# Replacements in a minibinder against a Nocardioides nitrate/nitrite sensor protein

The binder covers the exposed edge of a β-strand, the helix beside it, and part of the neighbouring sheet face and loops. This surface belongs to a nitrate/nitrite sensor protein from Nocardioides, and the sequence used may be just one domain. All structures and binding outcomes here come from computer modelling rather than measurement.

Target sequence: MRTQAGSSESLGAAIAALARHLSDVSGMPIAVTADERTSRLRHEVEAELLRIAQEAMNNAVRHSKASVIDVHCRVHAPSAEIVVTDDGRGLQPARRDSHGLSIMRERAALIGGVLEVGPGEGGGTRVSVRVGDSSRLPTDLPSAPPTPKDRIDA

Starting design, a 69-residue minibinder: MSELERLFRRFIRALRELKRYPEVRREADELERQLRRVYRRGEGSAETTFPMPDGSRRLFALAIRPLPQ

Folding the sequences together gives this model.
């Protein structure tokens, strides 16, 4: 399968198009905001992030009983974050090994990212994925007790 | 219907802050009108991407559809 339109538009725009489609077919109001610099993530990273966002929105539509879904996307290459939040009934049960959550975590790991799932501020579920959150390490070869931080606190 | 209203008010507030930038003010005014129309009718969609003076792009999108019959 080939998707040239998806590779030419920004990640935020692709998420908004998915949200519009899901809202059209489900009746769920979906809001999307994005804050993106002009530098693009690698195509593989964008593709996986889009798949994670799609699965998170699908889960919210299917399972949340929410009245609204709120999606935020930030792309400051090489880092990015997508957050999908609903105001529904929340994740149940909280520690079960769901098929969709496991797949999303595996996809996040493939691109060096981290998936987090937890309660949303409106009482529903918050799913976030972050990539490229590396901090510069202060040293290559420790001989004094170097800290993981880039400096010593007073 | 307080969560959708809170989100809508948040969008309107963010758009009004964007109007401080002359480069995007007219488009922000237009999107605000479209968002109010979509919210009032409870149906439709509105979306705009704003190129910001600092080189970033800000996207706002809202889609609302009545529950299926």
């Amino acid at each position: 399968m080939r998707t040239q339109a998806g590779s030419s538009e920004s990640l935020g725009a692709a998420i908004a198009a998915l949200a519009r489609h899901l809202s059209d077919v489900s009746g769920m109001p979906i809001a999307v905001t994005a804050d993106e610099r002009t530098s693009r993530l690698r195509h593989e990273v964008e593709a996986e992030l889009l798949r994670i966002a799609q699965e998170a929105m699908n889960n919210a539509v299917r399972h949340s009983k929410a009245s609204v879904i709120d999606v935020h996307c930030r792309v400051h290459a090489p880092s990015a974050e997508i957050v999908v939040t609903d105001d529904g009934r929340g994740l149940q049960p909280a520690r079960r090994d769901s098929h969709g959550l496991s797949i999303m975590r595996e996809r996040a790991a493939l691109i060096g990212g981290v998936l987090e799932v937890g309660p949303g501020e409106g009482g529903g579920t918050r799913v976030s994925v972050r990539v490229g959150d590396s901090s510069r390490l202060p040293t290559d070869l420790p001989s004094a007790p170097p800290t993981p931080k880039d400096r010593i606190d007073a | 219907m307080s969560e959708l209203e809170r989100l809508f008010r948040r969008f309107i507030r963010a758009l009004r802050e964007l109007k401080r930038y002359p480069e995007v003010r007219r488009e922000a005014d237009e999107l605000e009108r479209q968002l109010r129309r979509v919210y009032r009718r409870g149906e439709g969609s509105a979306e705009t991407t704003f190129p910001m003076p600092d080189g970033s792009r800000r996207l706002f999108a809202l889609a609302i559809r009545p529950l299926p019959q």

The binder's second strand pairs with the target backbone at Ile30, Val32, Ala34 and Glu36. Its first helix lies across target Ala31, Thr33 and Asp70. Each round is compared with the baseline, the best design up to that point.

## 1. Binder positions 4 and 47

Replacing leucine 4 to phenylalanine and glutamate 47 to aspartate is predicted to be damaging. In the binder's first helix, Phe4 rests against target Pro29 and Val68, which leucine only grazes. On its first strand, Asp47 loses the salt bridge to target Arg20, probably because it is one carbon shorter. That loss may outweigh the added packing, though the two effects cannot be separated.

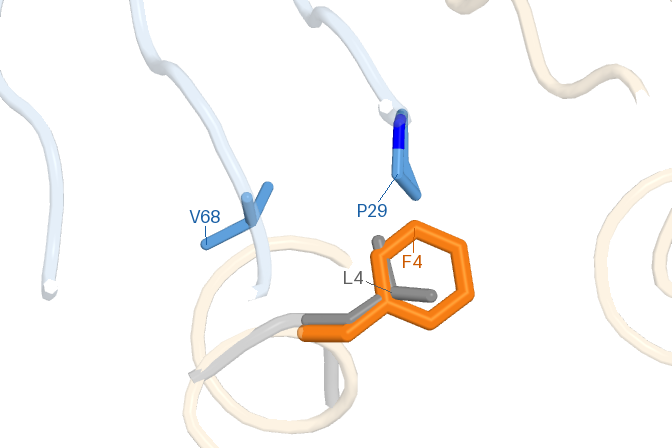
Leucine 4 to phenylalanine near target Pro29 and Val68, with the old binder laid onto the new pose, the old side chain gray, the new one orange and target residues blue. Each close-up shows one of several predicted models, with close polar atoms joined by dashes; the text goes by what most predictions agree on, which may be fewer bonds.

## 2. Binder position 63

Alanine 63 to glutamate is predicted to be severely damaging, and the model can no longer place the binder reliably. In the baseline, the backbone of this second-strand alanine hydrogen-bonds to target Ser23 and to the backbone of Ile30. A long, charged side chain probably cannot fit where the chains approach so closely.

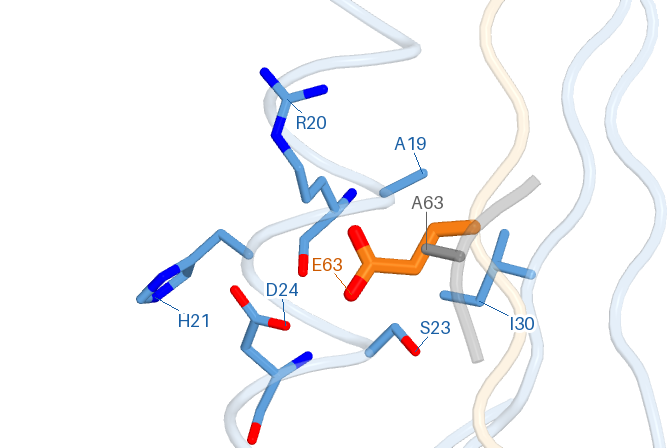
Alanine 63 to glutamate, laid onto the earlier pose near target Arg20, Ser23, Asp24 and Ile30.

## 3. Binder positions 47 and 68

Together, glutamate 47 to glutamine and proline 68 to lysine are predicted to be advantageous, and both enter the baseline. Glutamine keeps glutamate's reach and trades the salt bridge with target Arg20 for a hydrogen bond, so a negative charge seems unnecessary here. Binder position 68, in the terminal loop, makes no lasting target contact as either residue. The gain could come from either replacement.

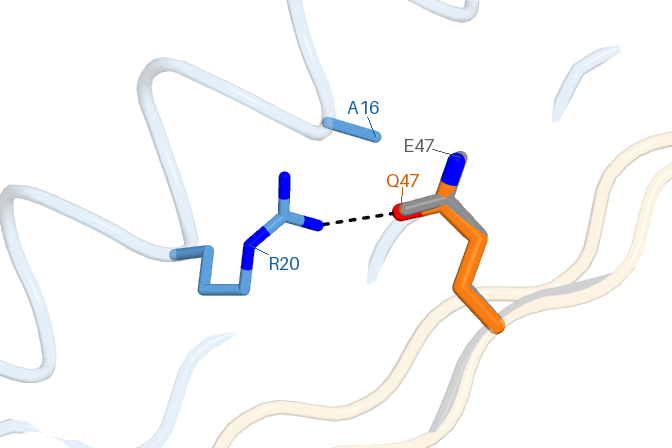
Glutamate 47 to glutamine, with target Ala16 and Arg20.

## 4. Binder positions 47 and 66

Glutamine 47 to aspartate with proline 66 to valine is predicted to be highly damaging, leaving no dependable bound arrangement. In the baseline, binder Gln47 hydrogen-bonds to target Arg20, and the loop residue Pro66 brushes target Gly27. Aspartate may again fall short, while valine may loosen a loop that proline holds in shape.

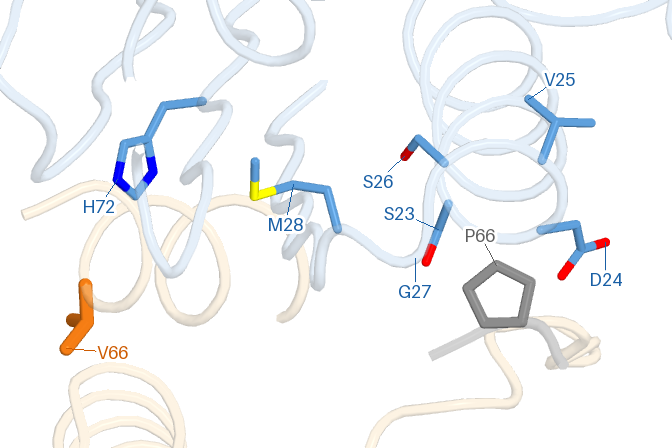
Proline 66 to valine, laid onto the earlier pose near target Asp24, Gly27 and Met28.

## 5. Binder positions 57 and 64

The pairing of arginine 57 to lysine and isoleucine 64 to methionine is predicted to be advantageous, and both are carried forward. Binder Lys57 retains the positive charge and the backbone hydrogen bond with target Glu36. Just past the second strand, Met64 keeps the contact with target Pro29 and adds a hydrogen bond from its backbone to target Ser23. An unbranched side chain may let the loop settle closer, but neither replacement is tested alone.

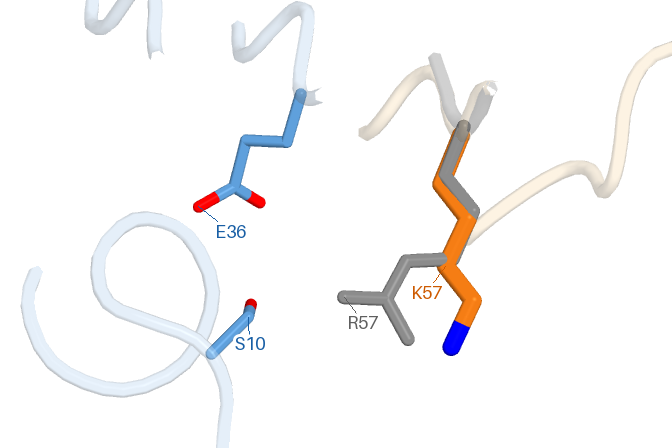
Arginine 57 to lysine, with target Ser10 and Glu36.

## 6. Binder position 58

On its own, arginine 58 to alanine is predicted to be very damaging. Both residues make only glancing contact with target Ala34 from the binder's second strand, so the contacts do not explain the loss. Arginine may support the strand or offer a favorable charge near target Asp35, which it touches in the starting design.

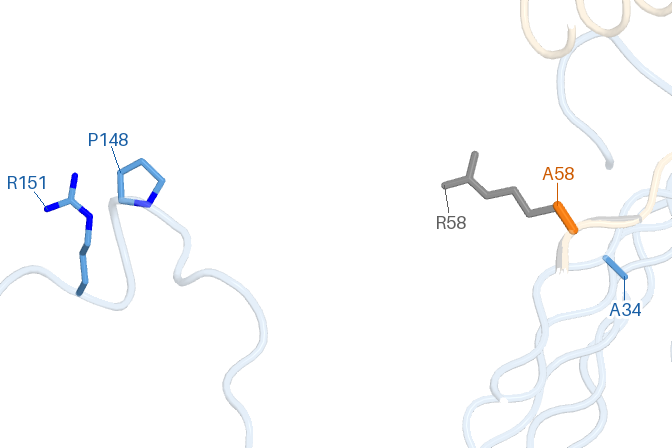
Arginine 58 to alanine, with target Ala34, Pro148 and Arg151.

## 7. Binder positions 4 and 59

A large damaging effect is predicted for leucine 4 to isoleucine combined with leucine 59 to valine. Binder position 4 still meets target Val68. Binder Leu59 sits between the target's helix and strand, against Ala13, Ala16, Val32 and Ala34. Valine keeps the backbone bond and packing with Ala34 and picks up Gly12, but loses the other three. An underfilled hydrophobic site is the likelier cause.

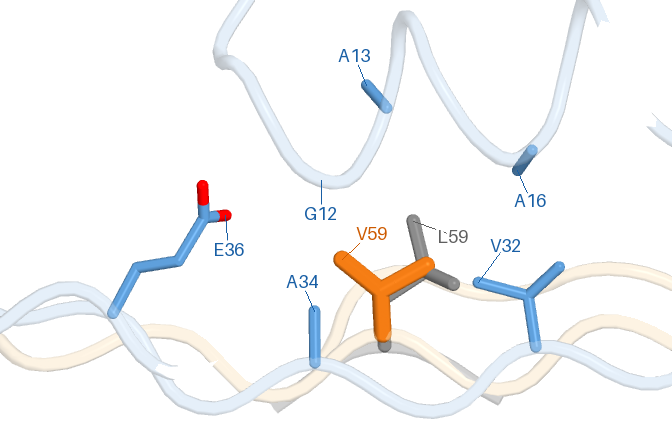
Leucine 59 to valine, with target Gly12, Ala13, Ala16, Val32 and Ala34.

## 8. Binder positions 21 and 58

Tyrosine 21 to arginine plus arginine 58 to histidine is predicted to be strongly damaging. Binder loop position 21 stays clear of the target. His58 skims target Ala34 as arginine does, but nearby binder Phe60 loses contact with target Thr33. The result fits round 6 in suggesting a need for arginine's length or charge, although position 21 may contribute.

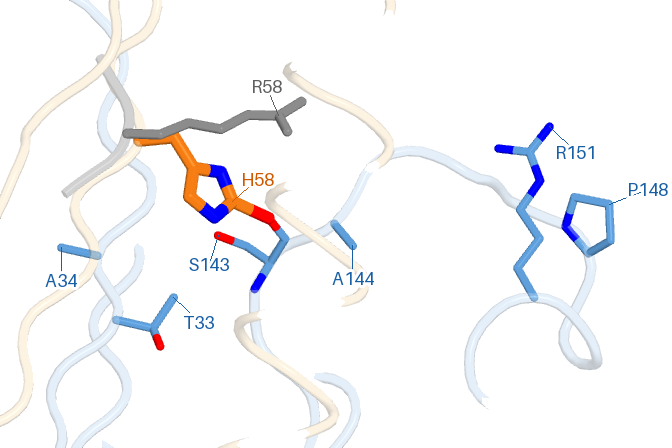
Arginine 58 to histidine, with target Thr33, Ala34, Pro148 and Arg151.

## 9. Binder positions 4 and 21

With leucine 4 to arginine and tyrosine 21 to serine, the predicted effect is severely damaging. Binder Arg4 leaves target Val68 for Pro29 and a hydrogen bond to the Ser67 backbone, while binder Pro66 loses contact with target Asp24. Position 21 remains off the interface. A charge may suit this nonpolar patch poorly, or the tyrosine may support the binder's fold.

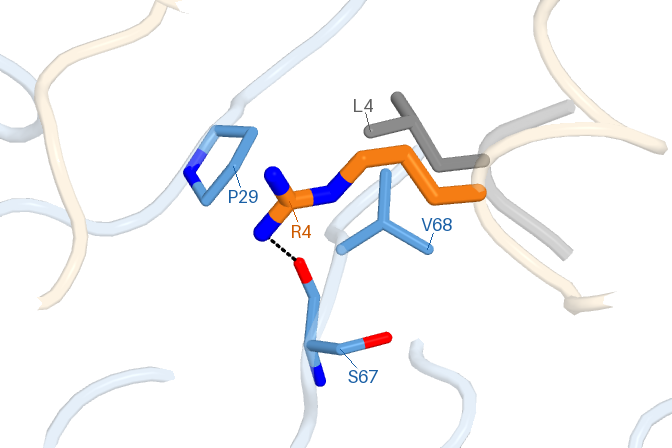
Leucine 4 to arginine, with target Pro29, Ser67 and Val68.

## 10. Binder positions 3 and 56

Glutamate 3 to proline alongside serine 56 to tyrosine is predicted to be highly damaging, and the binder's placement becomes uncertain. In the baseline, binder Glu3 lies against target Val68 and Asp87, and Ser56 lightly touches target Asp35, Glu36 and Arg37. Proline could disturb the start of the first helix, and tyrosine could crowd the start of the second strand.

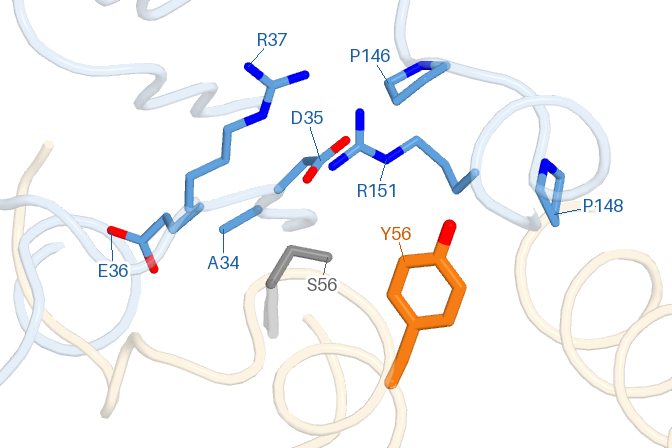
Serine 56 to tyrosine, laid onto the earlier pose near target Asp35, Glu36 and Arg37.

## 11. Binder positions 11 and 62

Combining phenylalanine 11 to alanine with leucine 62 to histidine is predicted to be very damaging. The binder shifts, and its Leu4 gains contact with target Pro29. Binder Ala11 cannot reach target Ala31 and Thr33 as phenylalanine does, while His62 still meets Ala31 with a more polar ring. Both replacements plausibly weaken the hydrophobic cluster where the binder's helix and strand meet the target.

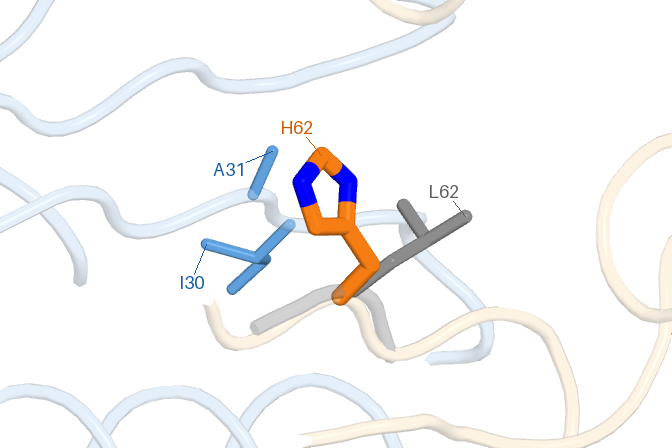
Leucine 62 to histidine, with target Ile30 and Ala31.

## 12. Binder position 35

Leucine 35 to alanine is predicted to be advantageous and joins the baseline. This position, in the binder's second helix, has no stable target contact before or after. Elsewhere, binder Leu4 gains target Pro29, Phe11 loses target Ala31 and Thr33, and Glu3 comes close to the like charge of target Asp87. These mixed changes do not explain the gain, which may reflect repacking within the binder.

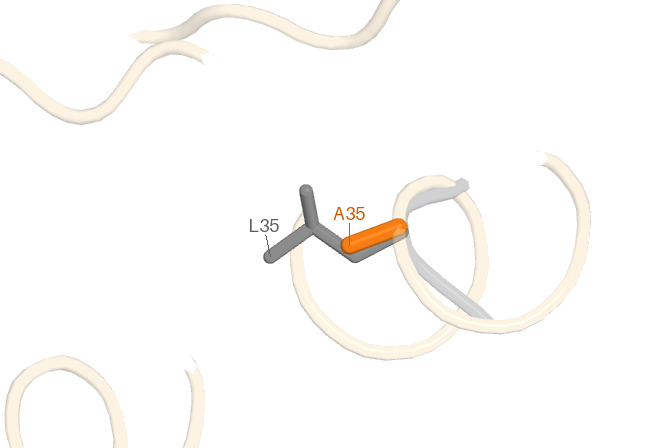
Leucine 35 to alanine, with no target residue near enough to be drawn.

## 13. Binder positions 4 and 61

Leucine 4 to tryptophan together with alanine 61 to threonine is predicted to be damaging. Binder Trp4 keeps target Pro29 but loses Val68. Thr61 preserves the backbone bond with target Val32 and, like binder Ala63, now touches target Arg20. Binder Arg58 gains a salt bridge to target Asp35, but Ser45 loses its hydrogen bond to Arg20 and Leu59 loses Val32. Either larger side chain could be unsettling the fit.

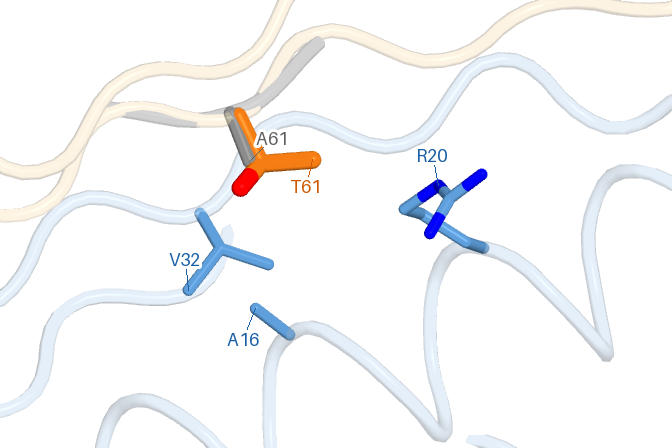
Alanine 61 to threonine, with target Ala16, Arg20 and Val32.

## 14. Binder position 61

Alanine 61 to phenylalanine is predicted to be tolerated, with about the same result as the baseline, which stays unchanged. The ring lies against target Ala16, Ala19, Arg20 and Val32, and the backbone pairing holds. Binder Gln47 regains a hydrogen bond to Arg20, while Leu59 loses Val32 and Ala63 loses its bond to target Ser23. There is room for bulk here, but the gains and losses appear to cancel.

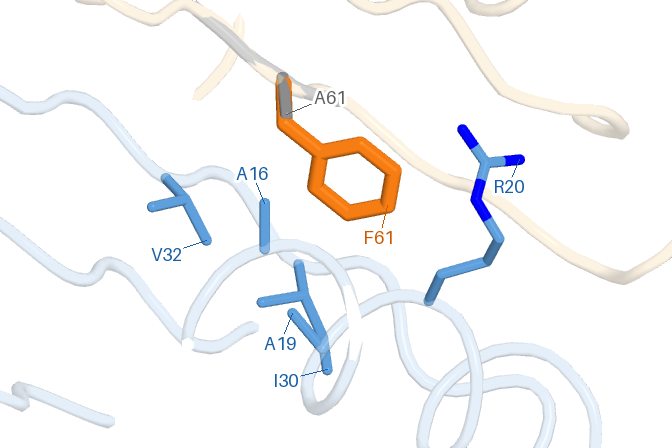
Alanine 61 to phenylalanine, with target Ala16, Ala19, Arg20 and Val32.

## 15. Binder positions 10 and 59

Arginine 10 to tyrosine with leucine 59 to asparagine is predicted to be severely damaging, and no credible complex emerges. Tyrosine cannot reproduce the salt bridge from the binder's first helix to target Asp70. Asparagine would put a polar amide among target Ala13, Ala16 and Val32, where leucine fits. Either could account for the loss.

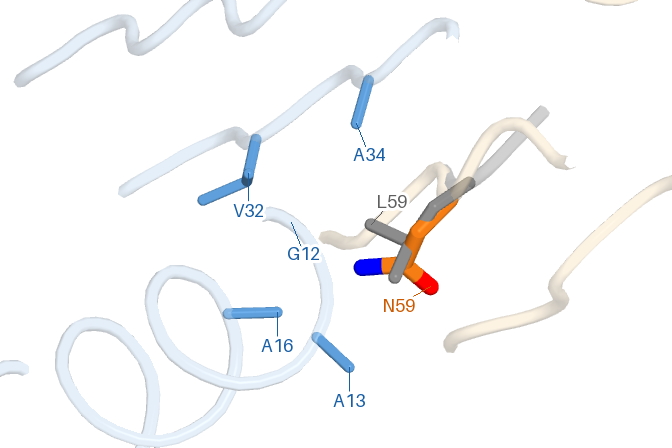
Leucine 59 to asparagine, laid onto the earlier pose near target Ala13, Ala16, Val32 and Ala34.

## 16. Binder position 64

Methionine 64 to alanine is predicted to be tolerated, and the baseline keeps methionine. The backbone bond to target Ser23 and the packing against Pro29 give way to faint contacts with those residues, Asp24 and Met28. Meanwhile, binder Phe11 recovers target Ala31 and Thr33, and Ala63 reaches target Arg20, perhaps compensating. The long side chain seems dispensable.

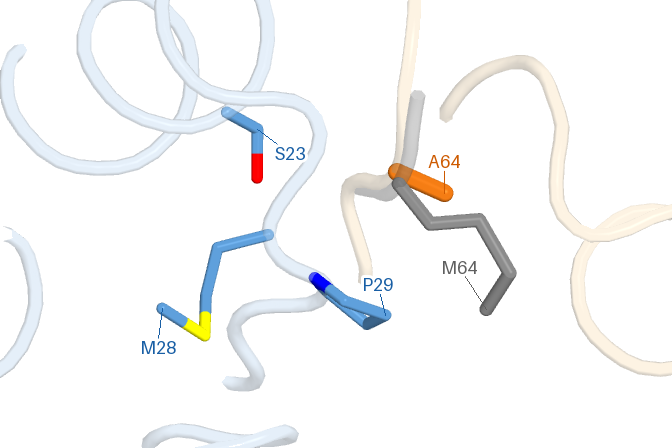
Methionine 64 to alanine, with target Ser23, Met28 and Pro29.

## 17. Binder positions 4 and 7

Leucine 4 to glutamate and leucine 7 to aspartate are together predicted to be strongly damaging. Their packing against target Pro29, Ala31 and Val68 largely disappears, and binder Asp7 sits against the like charge of target Asp70. The binder shifts, breaking its Arg10 salt bridge to Asp70 and moving Glu3 off target Asp87. New contacts from binder Phe11 to target Thr33 and Arg58 to target Asp35 apparently cannot offset the repulsion and lost packing.

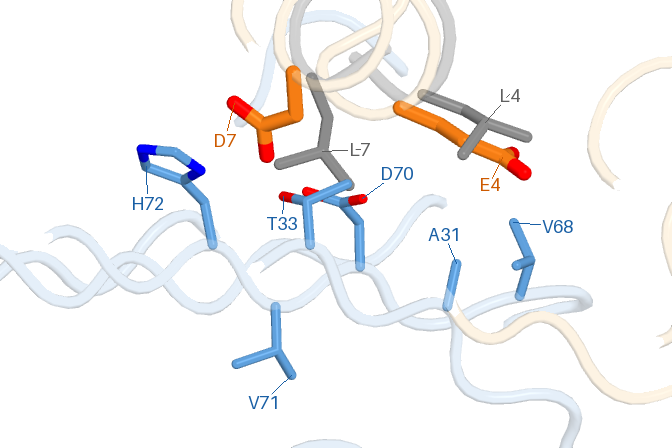
Leucine 7 to aspartate and leucine 4 to glutamate near target Ala31, Val68 and Asp70, with the old binder laid onto the new pose.

## The resulting design

The best design is the baseline from round 12. It carries leucine 35 to alanine, glutamate 47 to glutamine, arginine 57 to lysine, isoleucine 64 to methionine and proline 68 to lysine. Its predicted binding is far better than that of the start, and its interface is modelled with confidence.

Final design: MSELERLFRRFIRALRELKRYPEVRREADELERQARRVYRRGEGSAQTTFPMPDGSKRLFALAMRPLKQ

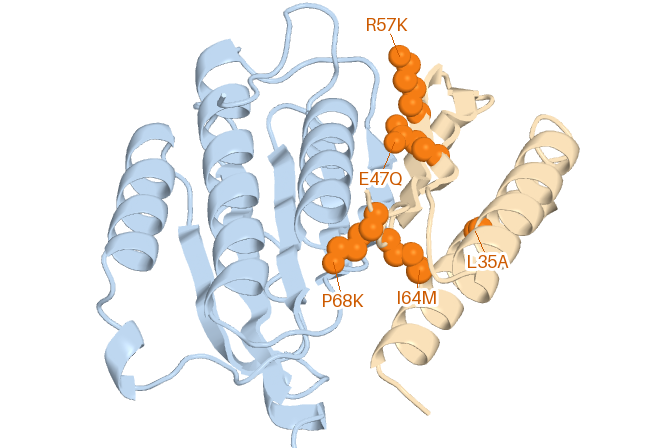
The final complex, with the target pale blue, the binder pale orange and side chains that differ from the start as orange spheres.

## What this target wants from a binder

The predictions favor a binder strand that pairs through positions 57, 59, 61 and 63 with the target edge from Ile30 to Glu36. Along it, they favor leucine at 59 against target Ala13, Ala16 and Val32, arginine at 58, and alanine at 63 beside target Ser23. Position 61 accepts alanine or phenylalanine, and position 64 methionine or alanine.

On the sheet face, the favored arrangement has binder leucines at 4, 7 and 62 covering target Pro29, Ala31 and Val68, with binder Arg10 paired to target Asp70, though this evidence comes from double replacements. Target Arg20 appears to suit a neutral hydrogen-bonding partner, which is binder Ser45 in the final model. Alanine is preferred to leucine at binder position 35, away from the interface.

The clearest replacements to avoid are glutamate at binder position 63 and alanine at 58, each predicted to be severely damaging alone. Paired replacements also argue against shorter or polar residues at 59, acidic ones at 4 and 7, aspartate at 47, and removing Tyr21 or Phe11.